The binder covers a patch of its target, a cation transporter, made up of the N-terminus, a nearby helix and several strands with their adjoining loops. Hydrophobic and charged side chains lie close together across this surface.

Target sequence: MRITLEELRASNDLVIDLLEIISLEGQHYMARLTLDGRELLLSDKRGITSLFRSSWEIQDTLATFRVRETQVVHPSAYHEMVGMEPAEIEPMRIRIQREKS

The binder is an antibody Fv, with its heavy and light chains each numbered sequentially.

Starting design: VH: QVQLVQSGAEVKKPGASVKVSCKASGYTFTDYFMNWMRQAPGQGLEWMGWIIPEYNVTTYADKFQGRVTFTLDTSISTAYMELSRLRSDDTAVYYCARFVYIEEEDIIDKWGQGTLVTVSS VL: DVVMTQSPLSLPVTLGQPASISCRSSQSLVFLLGKIYLHWYLQKPGQSPQLLIYLASYRFWGVPDRFSGSGSGTDFTLKISRVEAEDVGVYYCMQTLRNPDTFGQGTKLEIK

Structure prediction before any mutation:
């Protein structure tokens, strides 16, 4: 499921319950939003996932929105870990506290 | 022609794990999201989650969080679902299904043939 | 979770007659820009589900025009104007607005 910046901006007083900044290979990041119980990938109108160069670029892009919680998520690279079962590998999550409101 | 061909039926004991494969053909595997669903005998469908093959990013339904893992082998256009610590109520037909992007929304348009997993003592 | 409730659960129909299936959600399925995240699937005997209607009212490619979907908010209807033998199976409504995605219990359509 996807959402565009245009769709987000079309709704005043929108609250993003959770912003997940997902770390990808090659120093790329993507944004997943939890919005009124729905998980949405920040994308363009063609369905292409928006990619960012840093976690703070995503936060800057979304700075005008009310965000209740922000996490940086590092998915496990379990295919590089010998001897581990896939279900035993959990994503690392780091909460980010915002200094300004 | 788009096809999703799943691995064969499996019989497991409680506490074991199962890994179901889903081989895609007729389209570019990394361009579309992959869903996993199941259907217990005589019951309705239950969504388990999805994976984004291009980025290897997953979303799991809360009910399965901690027991299910979605993985990929993009070199053979294959998705995998592994369910651990099996119980008798995990007996079901398991489906993979892809999203297609229509009208600016992801819609499931193609399902695999299903894989029966039976969990019994 | 959004609870999807279908009625009837069993629907015997005479060939050539209309059929109507109801689906009710425990929450509104209308989201930003008025989009309605409700879809209809048919699972024919011995087959995997196939898409009939998406976003409440749009017919998927190759679906006959005797199938139509309607509704908004929490109440939705799938109609078949003239039932044919190939329409036999279990019909599901599905919502994709809220995680987890959820399905109705199914409506088994049979020919009398």
């Amino acid at each position: 499921m996807r959402i565009t910046l245009e769709e987000l901006r079309a709704s005043n007083d929108l609250v993003i319950d959770l912003l997940e900044i997902i770390s990808l290979e090659g120093q790329h990041y993507m944004a997943r939003l939890t919005l009124d119980g729905r998980e949405l990938l920040l994308s363009d109108k063609r369905g292409i996932t928006s990619l960012f160069r840093s976690s703070w670029e995503i936060q800057d892009t979304l700075a005008t929105f009310r965000v209740r919680e922000t996490q940086v998520v590092h998915p496990s690279a379990y295919h590089e870990m010998v001897g581990m079962e896939p279900a035993e590998i959990e994503p690392m999550r780091i909460r980010i506290q915002r200094e300004k409101s | 022609q788009v096809q999703l061909v799943q691995s064969g039926a499996e019989v497991k004991k409680p506490g074991a794990s199962v890994k179901v494969s889903c081989k895609a053909s007729g389209y570019t595997f990394t361009d579309y999201f992959m869903n996993w669903m199941r259907q217990a005998p005589g019951q309705g469908l239950e969504w388990m989650g999805w994976i984004i093959p291009e980025y290897n990013v997953t979303t799991y339904a809360d009910k399965f969080q901690g027991r299910v893992t979605f993985t990929l082998d993009t070199s053979i256009s294959t998705a995998y679902m592994e369910l651990s610590r099996l119980r008798s109520d995990d007996t079901a037909v398991y489906y993979c299904a892809r999203f297609v992007y229509i009208e600016e929304e992801d819609i499931i348009d193609k399902w695999g043939q299903g894989t029966l997993v039976t969990v019994s003592s | 979770d959004v609870v999807m409730t279908q009625s009837p659960l069993s629907l015997p129909v005479t060939l050539g007659q209309p059929a109507s299936i109801s689906c009710r959600s425990s929450q509104s399925l209308v989201f930003l820009l008025g989009k309605i995240y409700l879809h209809w699937y048919l699972q024919k005997p011995g087959q995997s589900p196939q898409l009939l209607i998406y976003l409440a009212s749009y017919r998927f490619w190759g679906v006959p025009d005797r199938f139509s979907g309607s509704g908004s908010g929490t109440d939705f209807t799938l109609k078949i104007s003239r039932v044919e033998a190939e329409d036999v199976g279990v019909y599901y409504c599905m919502q994709t607005l809220r995680n987890p995605d959820t399905f109705g219990q199914g409506t088994k359509l049979e020919i009398k």

All structures and binding outcomes here are computed predictions, and none comes from an assay. Each variant is made from, and compared with, the current lead, which at first is the starting design.

Q: Is predicted binding better after heavy D106R?

A: No, it is far worse. Heavy Asp106, in CDR-H3, forms a salt bridge with target Arg2. With arginine there, the complex cannot be modelled reliably, plausibly because two positive charges now repel. The starting design stays the current lead.

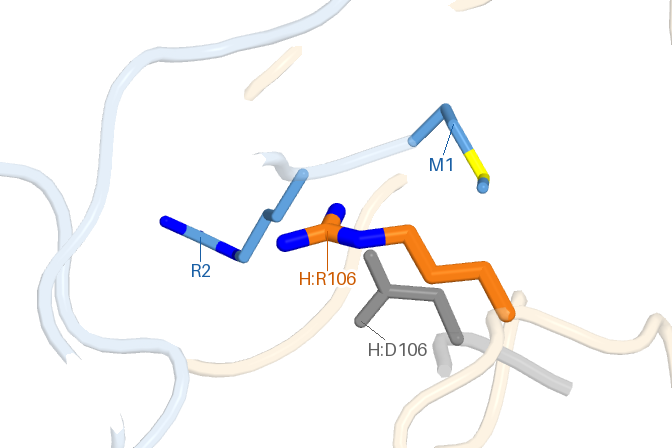
Heavy D106R is shown with target Met1 and Arg2, with the old side chain gray, the new one orange and target residues blue. Only one of the repeated predictions is pictured each time, with dashes for its possible hydrogen bonds; the discussion ignores those that don't recur across predictions.

Q: Is the modelled interaction with the target likely to be reinforced by light L97F?

A: No, it is likely left as is. Light Leu97, in CDR-L3, rests against target Arg38. Phenylalanine keeps that contact and adds a backbone hydrogen bond to it, while nearby contacts shift with no net benefit. The substitution is not kept.

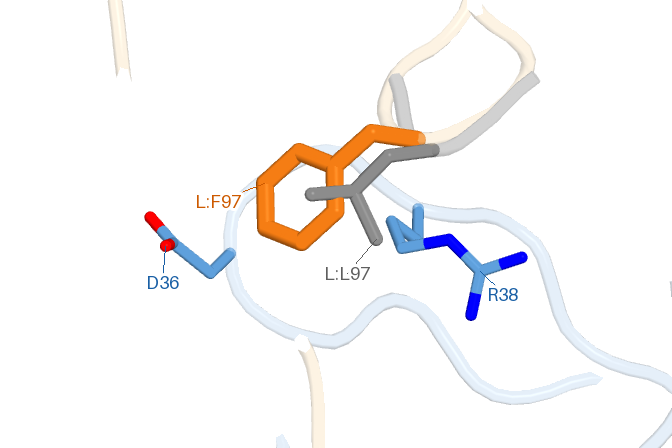
Light L97F is shown with target Asp36 and Arg38.

Q: Is light Y37I + N99S favourable or unfavourable for predicted binding?

A: Neither; it looks neutral. In CDR-L1, light Ile37 keeps the tyrosine's contact with target Arg38 but loses target Met1, which light Thr96 picks up. In CDR-L3, light Ser99 bonds to target Gly37 backbone to backbone, just as asparagine does. The pair is set aside.

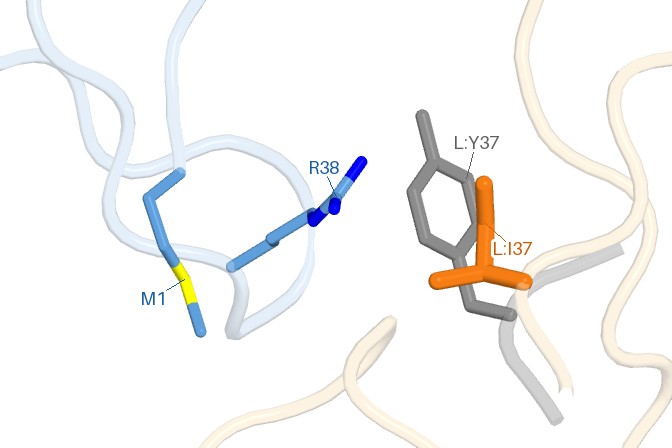
Light Y37I appears beside target Met1 and Arg38.

Q: Is heavy Y55V + Y101N harmful or helpful?

A: Very harmful, by prediction. Heavy Tyr55, in CDR-H2, covers target Leu24, Met30, Thr49 and Leu51. Heavy Tyr101, in CDR-H3, lies against target Arg2, Arg46 and Gly47 and hydrogen bonds to the backbone of target Lys45. The variant has no dependable placement and is dropped. Losing ring surface is a likely cause, though the two substitutions cannot be judged separately.

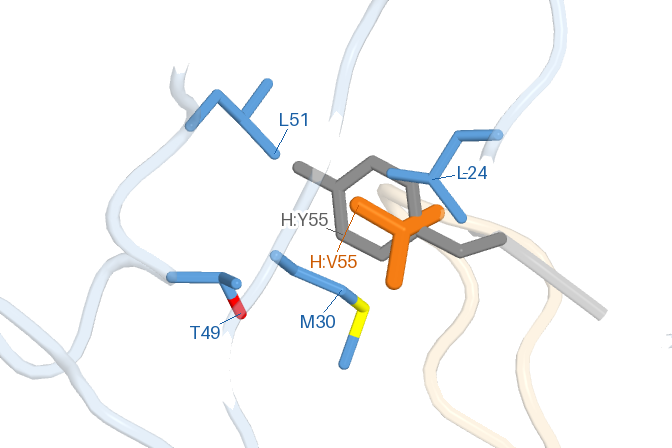
Heavy Y55V is shown with target Leu24, Met30, Thr49 and Leu51.

Q: Is binding expected to be better after heavy I52F, or not?

A: Better, yes. In CDR-H2, both isoleucine and phenylalanine contact target Leu41, and the larger ring may fill this hydrophobic site more fully. Heavy Phe33, Thr59 and Glu104 also gain packing against target Met1, Glu39 and Lys45, respectively. This variant becomes the current lead.

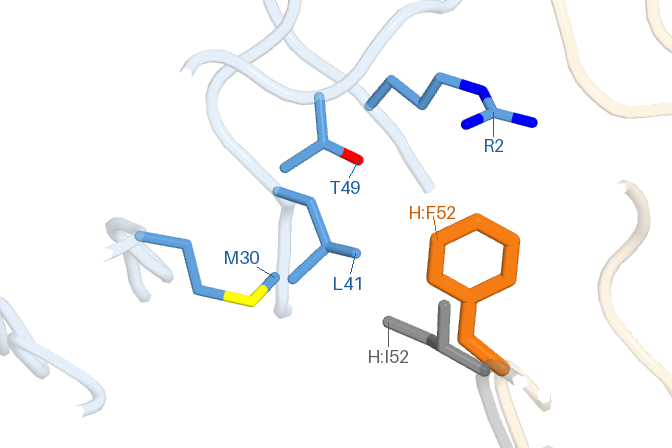
Heavy I52F is drawn with target Arg2, Met30, Leu41 and Thr49.

Q: Is heavy T59N + D106E likely to reinforce the interaction?

A: No, it is predicted to undermine it severely. Heavy Thr59, in CDR-H2, hydrogen bonds to target Glu39, while heavy Asp106 touches target Met1 and pairs with target Arg2. No trustworthy bound structure emerges after the change. Polarity and charge are preserved, so geometry may matter at one or both sites. Neither substitution is kept.

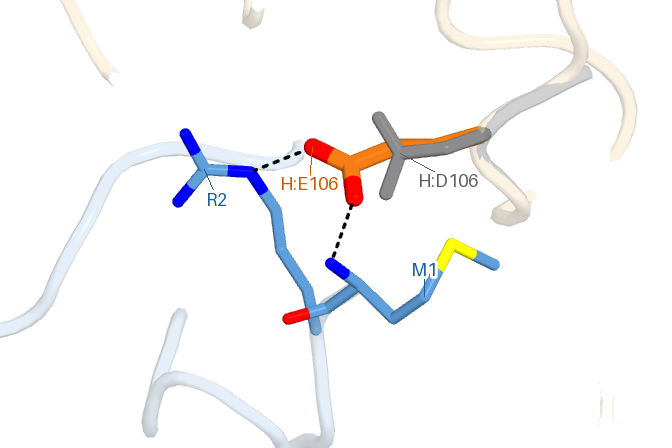
Heavy D106E appears with target Met1 and Arg2.

Q: Would you call light L32H + N99K favourable or unfavourable for binding?

A: Neither; the prediction is neutral. Light Leu32, in CDR-L1, only grazes the target, whereas histidine settles against target Ser11 and Leu14. Light Lys99 keeps the backbone bond to target Gly37 and adds a salt bridge to target Glu39. Heavy Thr59 loses its packing on that glutamate, perhaps offsetting the gains. The current lead stands.

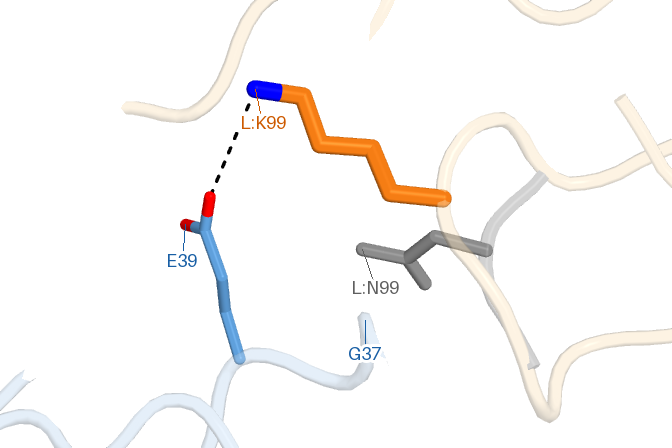
Light N99K is shown with target Gly37 and Glu39.

Q: Is heavy E105Q harmful or helpful to modelled binding?

A: Harmful, apparently. Heavy Glu105, in CDR-H3, forms a salt bridge with target Arg38 but lies near the like-charged target Glu7. Glutamine loses the bridge, and heavy Tyr101 and Glu104 lose their respective hydrogen bond and packing with target Lys45. These losses seem to outweigh any relief from repulsion, and the glutamate stays.

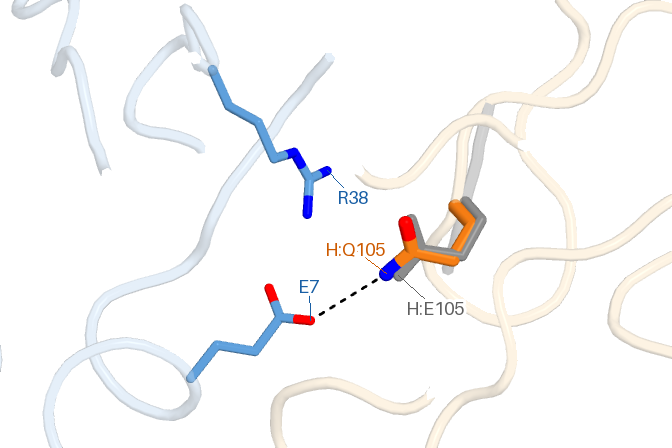
Heavy E105Q is drawn with target Glu7 and Arg38.

Q: Is computed binding better after light L33M?

A: Not better; about unchanged. Light Leu33, in CDR-L1, leans on Glu7 and Ala10 of the target helix. Methionine retains only the Glu7 contact, suggesting that the other contributes little. Leucine is kept.

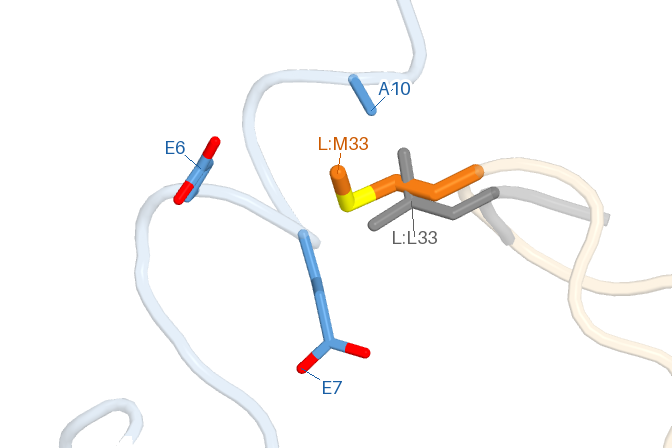
Light L33M appears with target Glu6, Glu7 and Ala10.

Q: Is the predicted interaction likely to be reinforced by heavy E104W?

A: No, likely undermined. Both side chains at this CDR-H3 position touch target Lys45, but tryptophan lacks a complementary charge, which may matter. Heavy Tyr101 also loses its hydrogen bond to that lysine's backbone, and heavy Thr59 its packing on target Glu39. The variant is dropped.

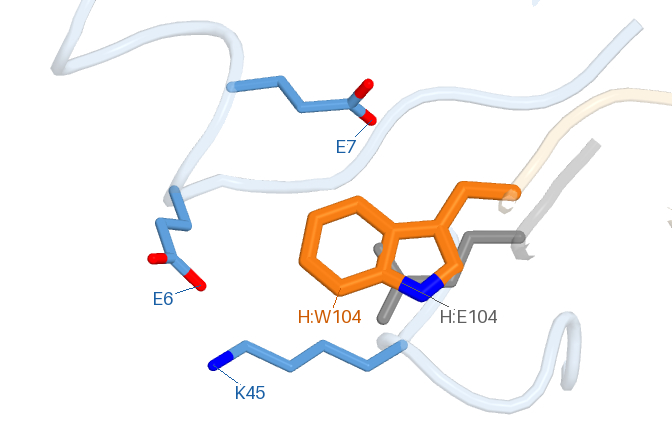
Heavy E104W is shown with target Glu6, Glu7 and Lys45.

Q: Is heavy Y55F + F99A favourable or unfavourable for binding?

A: Favourable, by prediction. Heavy Phe55 covers the same largely hydrophobic patch as tyrosine, without the hydroxyl. In CDR-H3, heavy Ala99 touches target Met1, as the much larger phenylalanine does. The contacts do not explain the gain or show which substitution supplies it. Both enter the current lead.

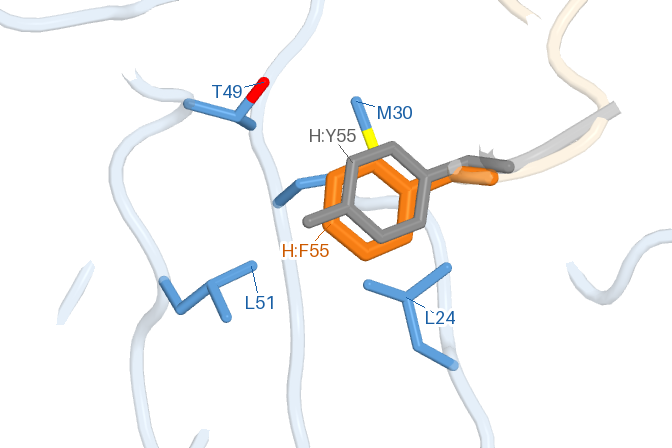
Heavy Y55F is drawn with target Leu24, Met30, Thr49 and Leu51.

Q: Does light Y37D harm or help predicted binding?

A: Neither, apparently. Light Tyr37 here lies against target Arg38 and hydrogen bonds to it. Aspartate forms a salt bridge instead, while light Phe31 loses contact with target Leu35. The exchange seems about even, and it is not carried forward.

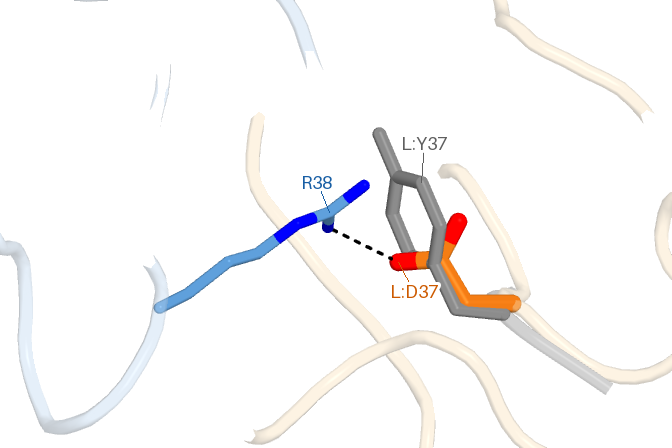
Light Y37D appears beside target Arg38.

Q: Is modelled binding better after light D101Y, or not?

A: Better, yes. Light Asp101, in CDR-L3, has no consistent target contact, and tyrosine only brushes target Met1. The benefit may be indirect: heavy Trp50 gains packing on target Glu39, and heavy Ile108 on target Met1, although light Lys35 loses its salt bridge to target Glu7. This becomes the current lead.

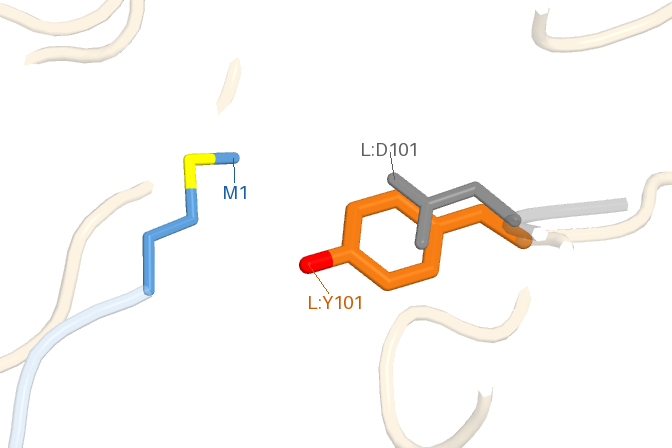
Light D101Y is shown with target Met1.

Q: Is the interaction likely to be reinforced by heavy D106R + light T96D?

A: No, it is predicted to be badly undermined. Heavy Asp106 holds target Arg2 through both a salt bridge and a bond to its backbone, whereas light Thr96, in CDR-L3, scarcely reaches target Arg38. The variant cannot be placed with confidence and is dropped. Heavy D106R is similarly damaging alone, so it probably suffices to explain this.

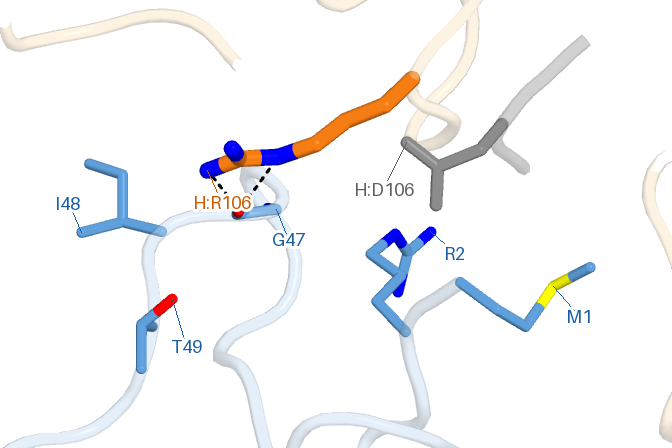
Heavy D106R is drawn with target Met1, Arg2, Gly47, Ile48 and Thr49.

Q: Is heavy F55Y favourable or unfavourable for computed binding?

A: Neither; it looks neutral. Both rings cover target Leu24, Met30, Thr49 and Leu51, so the hydroxyl seems unimportant. This points to heavy F99A as the likelier source of the earlier paired gain. Phenylalanine stays.

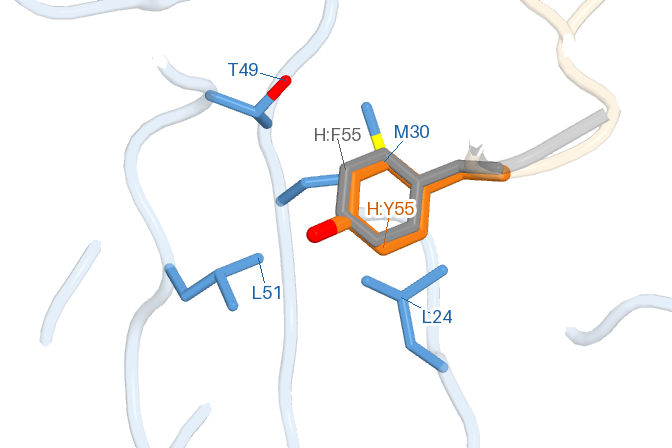
Heavy F55Y appears with target Leu24, Met30, Thr49 and Leu51.

Q: Is light R98Y harmful or helpful?

A: Harmful, the prediction suggests. Light Arg98, in CDR-L3, forms a salt bridge with target Asp36 and hydrogen bonds to its backbone. Tyrosine still touches the aspartate but makes neither bond, and polar contacts gained by heavy Thr59 and light Lys35 apparently do not compensate. Arginine is retained.

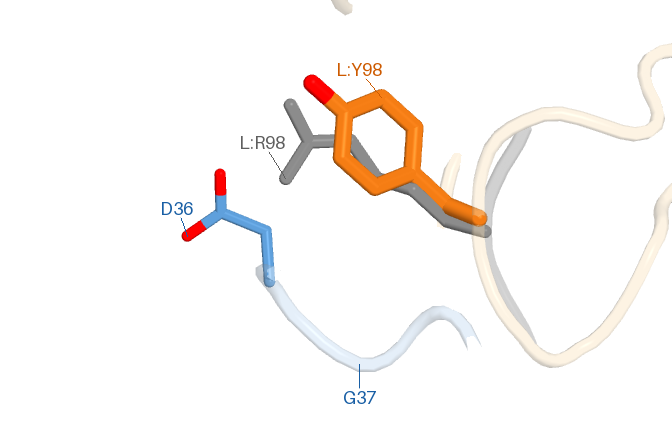
Light R98Y is shown with target Asp36 and Gly37.

Q: Is predicted binding better after light Y37L + L97V?

A: Yes, better. Light Leu37 stays against target Arg38 without the tyrosine's hydrogen bond, and light Val97 keeps little of leucine's contact with that arginine. Meanwhile, heavy Asp106 gains a hydrogen bond to the backbone of target Met1, and light Phe31 and Leu32 settle onto target Ile3 and Leu14. The interface may seat better overall, though neither substitution can be credited alone. Both join the current lead.

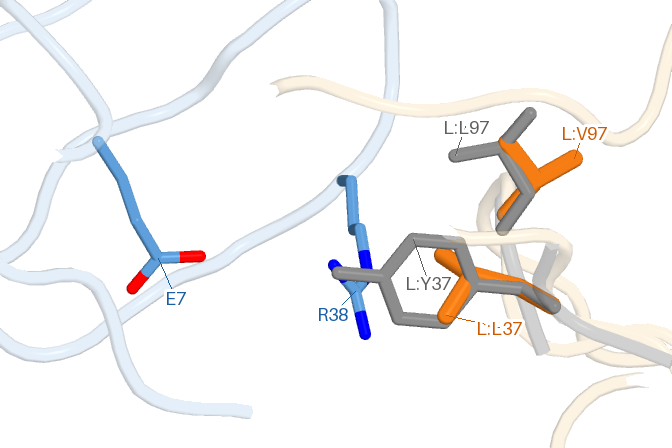
Light Y37L + L97V is drawn with target Glu7 and Arg38.

Q: Is light V97W likely to reinforce the modelled interaction?

A: No, it likely leaves it as is. Where valine skims target Arg38, tryptophan lies against target Asp36 and Arg38 and adds a backbone hydrogen bond to the latter. Light Leu32, however, loses target Leu14. As with light L97F, extra local contact brings no net gain, and valine stays.

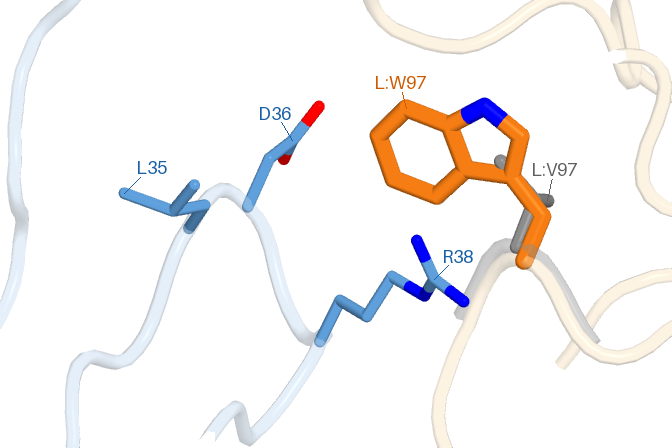
Light V97W appears with target Leu35, Asp36 and Arg38.

The best design overall carries heavy I52F + Y55F + F99A and light Y37L + L97V + D101Y. It is predicted to bind far better than the starting design, with a confidently modelled interface.

Final design: VH: QVQLVQSGAEVKKPGASVKVSCKASGYTFTDYFMNWMRQAPGQGLEWMGWIFPEFNVTTYADKFQGRVTFTLDTSISTAYMELSRLRSDDTAVYYCARAVYIEEEDIIDKWGQGTLVTVSS VL: DVVMTQSPLSLPVTLGQPASISCRSSQSLVFLLGKILLHWYLQKPGQSPQLLIYLASYRFWGVPDRFSGSGSGTDFTLKISRVEAEDVGVYYCMQTVRNPYTFGQGTKLEIK

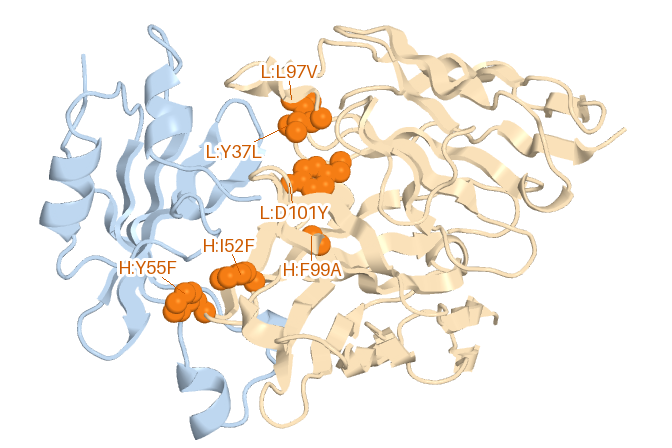
The whole final complex shows the target in pale blue and the binder in pale orange, with side chains that differ from the start as orange spheres.

Against this target, the predictions favour matched charges: heavy Asp106 with target Arg2, heavy Glu105 with target Arg38, light Arg98 with target Asp36, and heavy Glu104 beside target Lys45. They also favour aromatic packing, with heavy Phe52 on target Leu41 and either phenylalanine or tyrosine at heavy 55. Heavy Tyr101 looks worth keeping, though it is never varied alone. Near target Met1, they prefer light Tyr101 to aspartate, and probably a small side chain at heavy 99. Beside target Arg38, light Leu37 and Val97 do well together, although position 97 also accepts a large ring. Light positions 32, 33 and 99 appear tolerant.

The changes to avoid, by these predictions, are reversing the charge at heavy 106, neutralising heavy Glu104, heavy Glu105 or light Arg98, and removing the rings at heavy 55 and 101 together. Even the conservative pair heavy T59N + D106E fares very poorly, so preserving charge and polarity may not be enough where a side chain must fit precisely.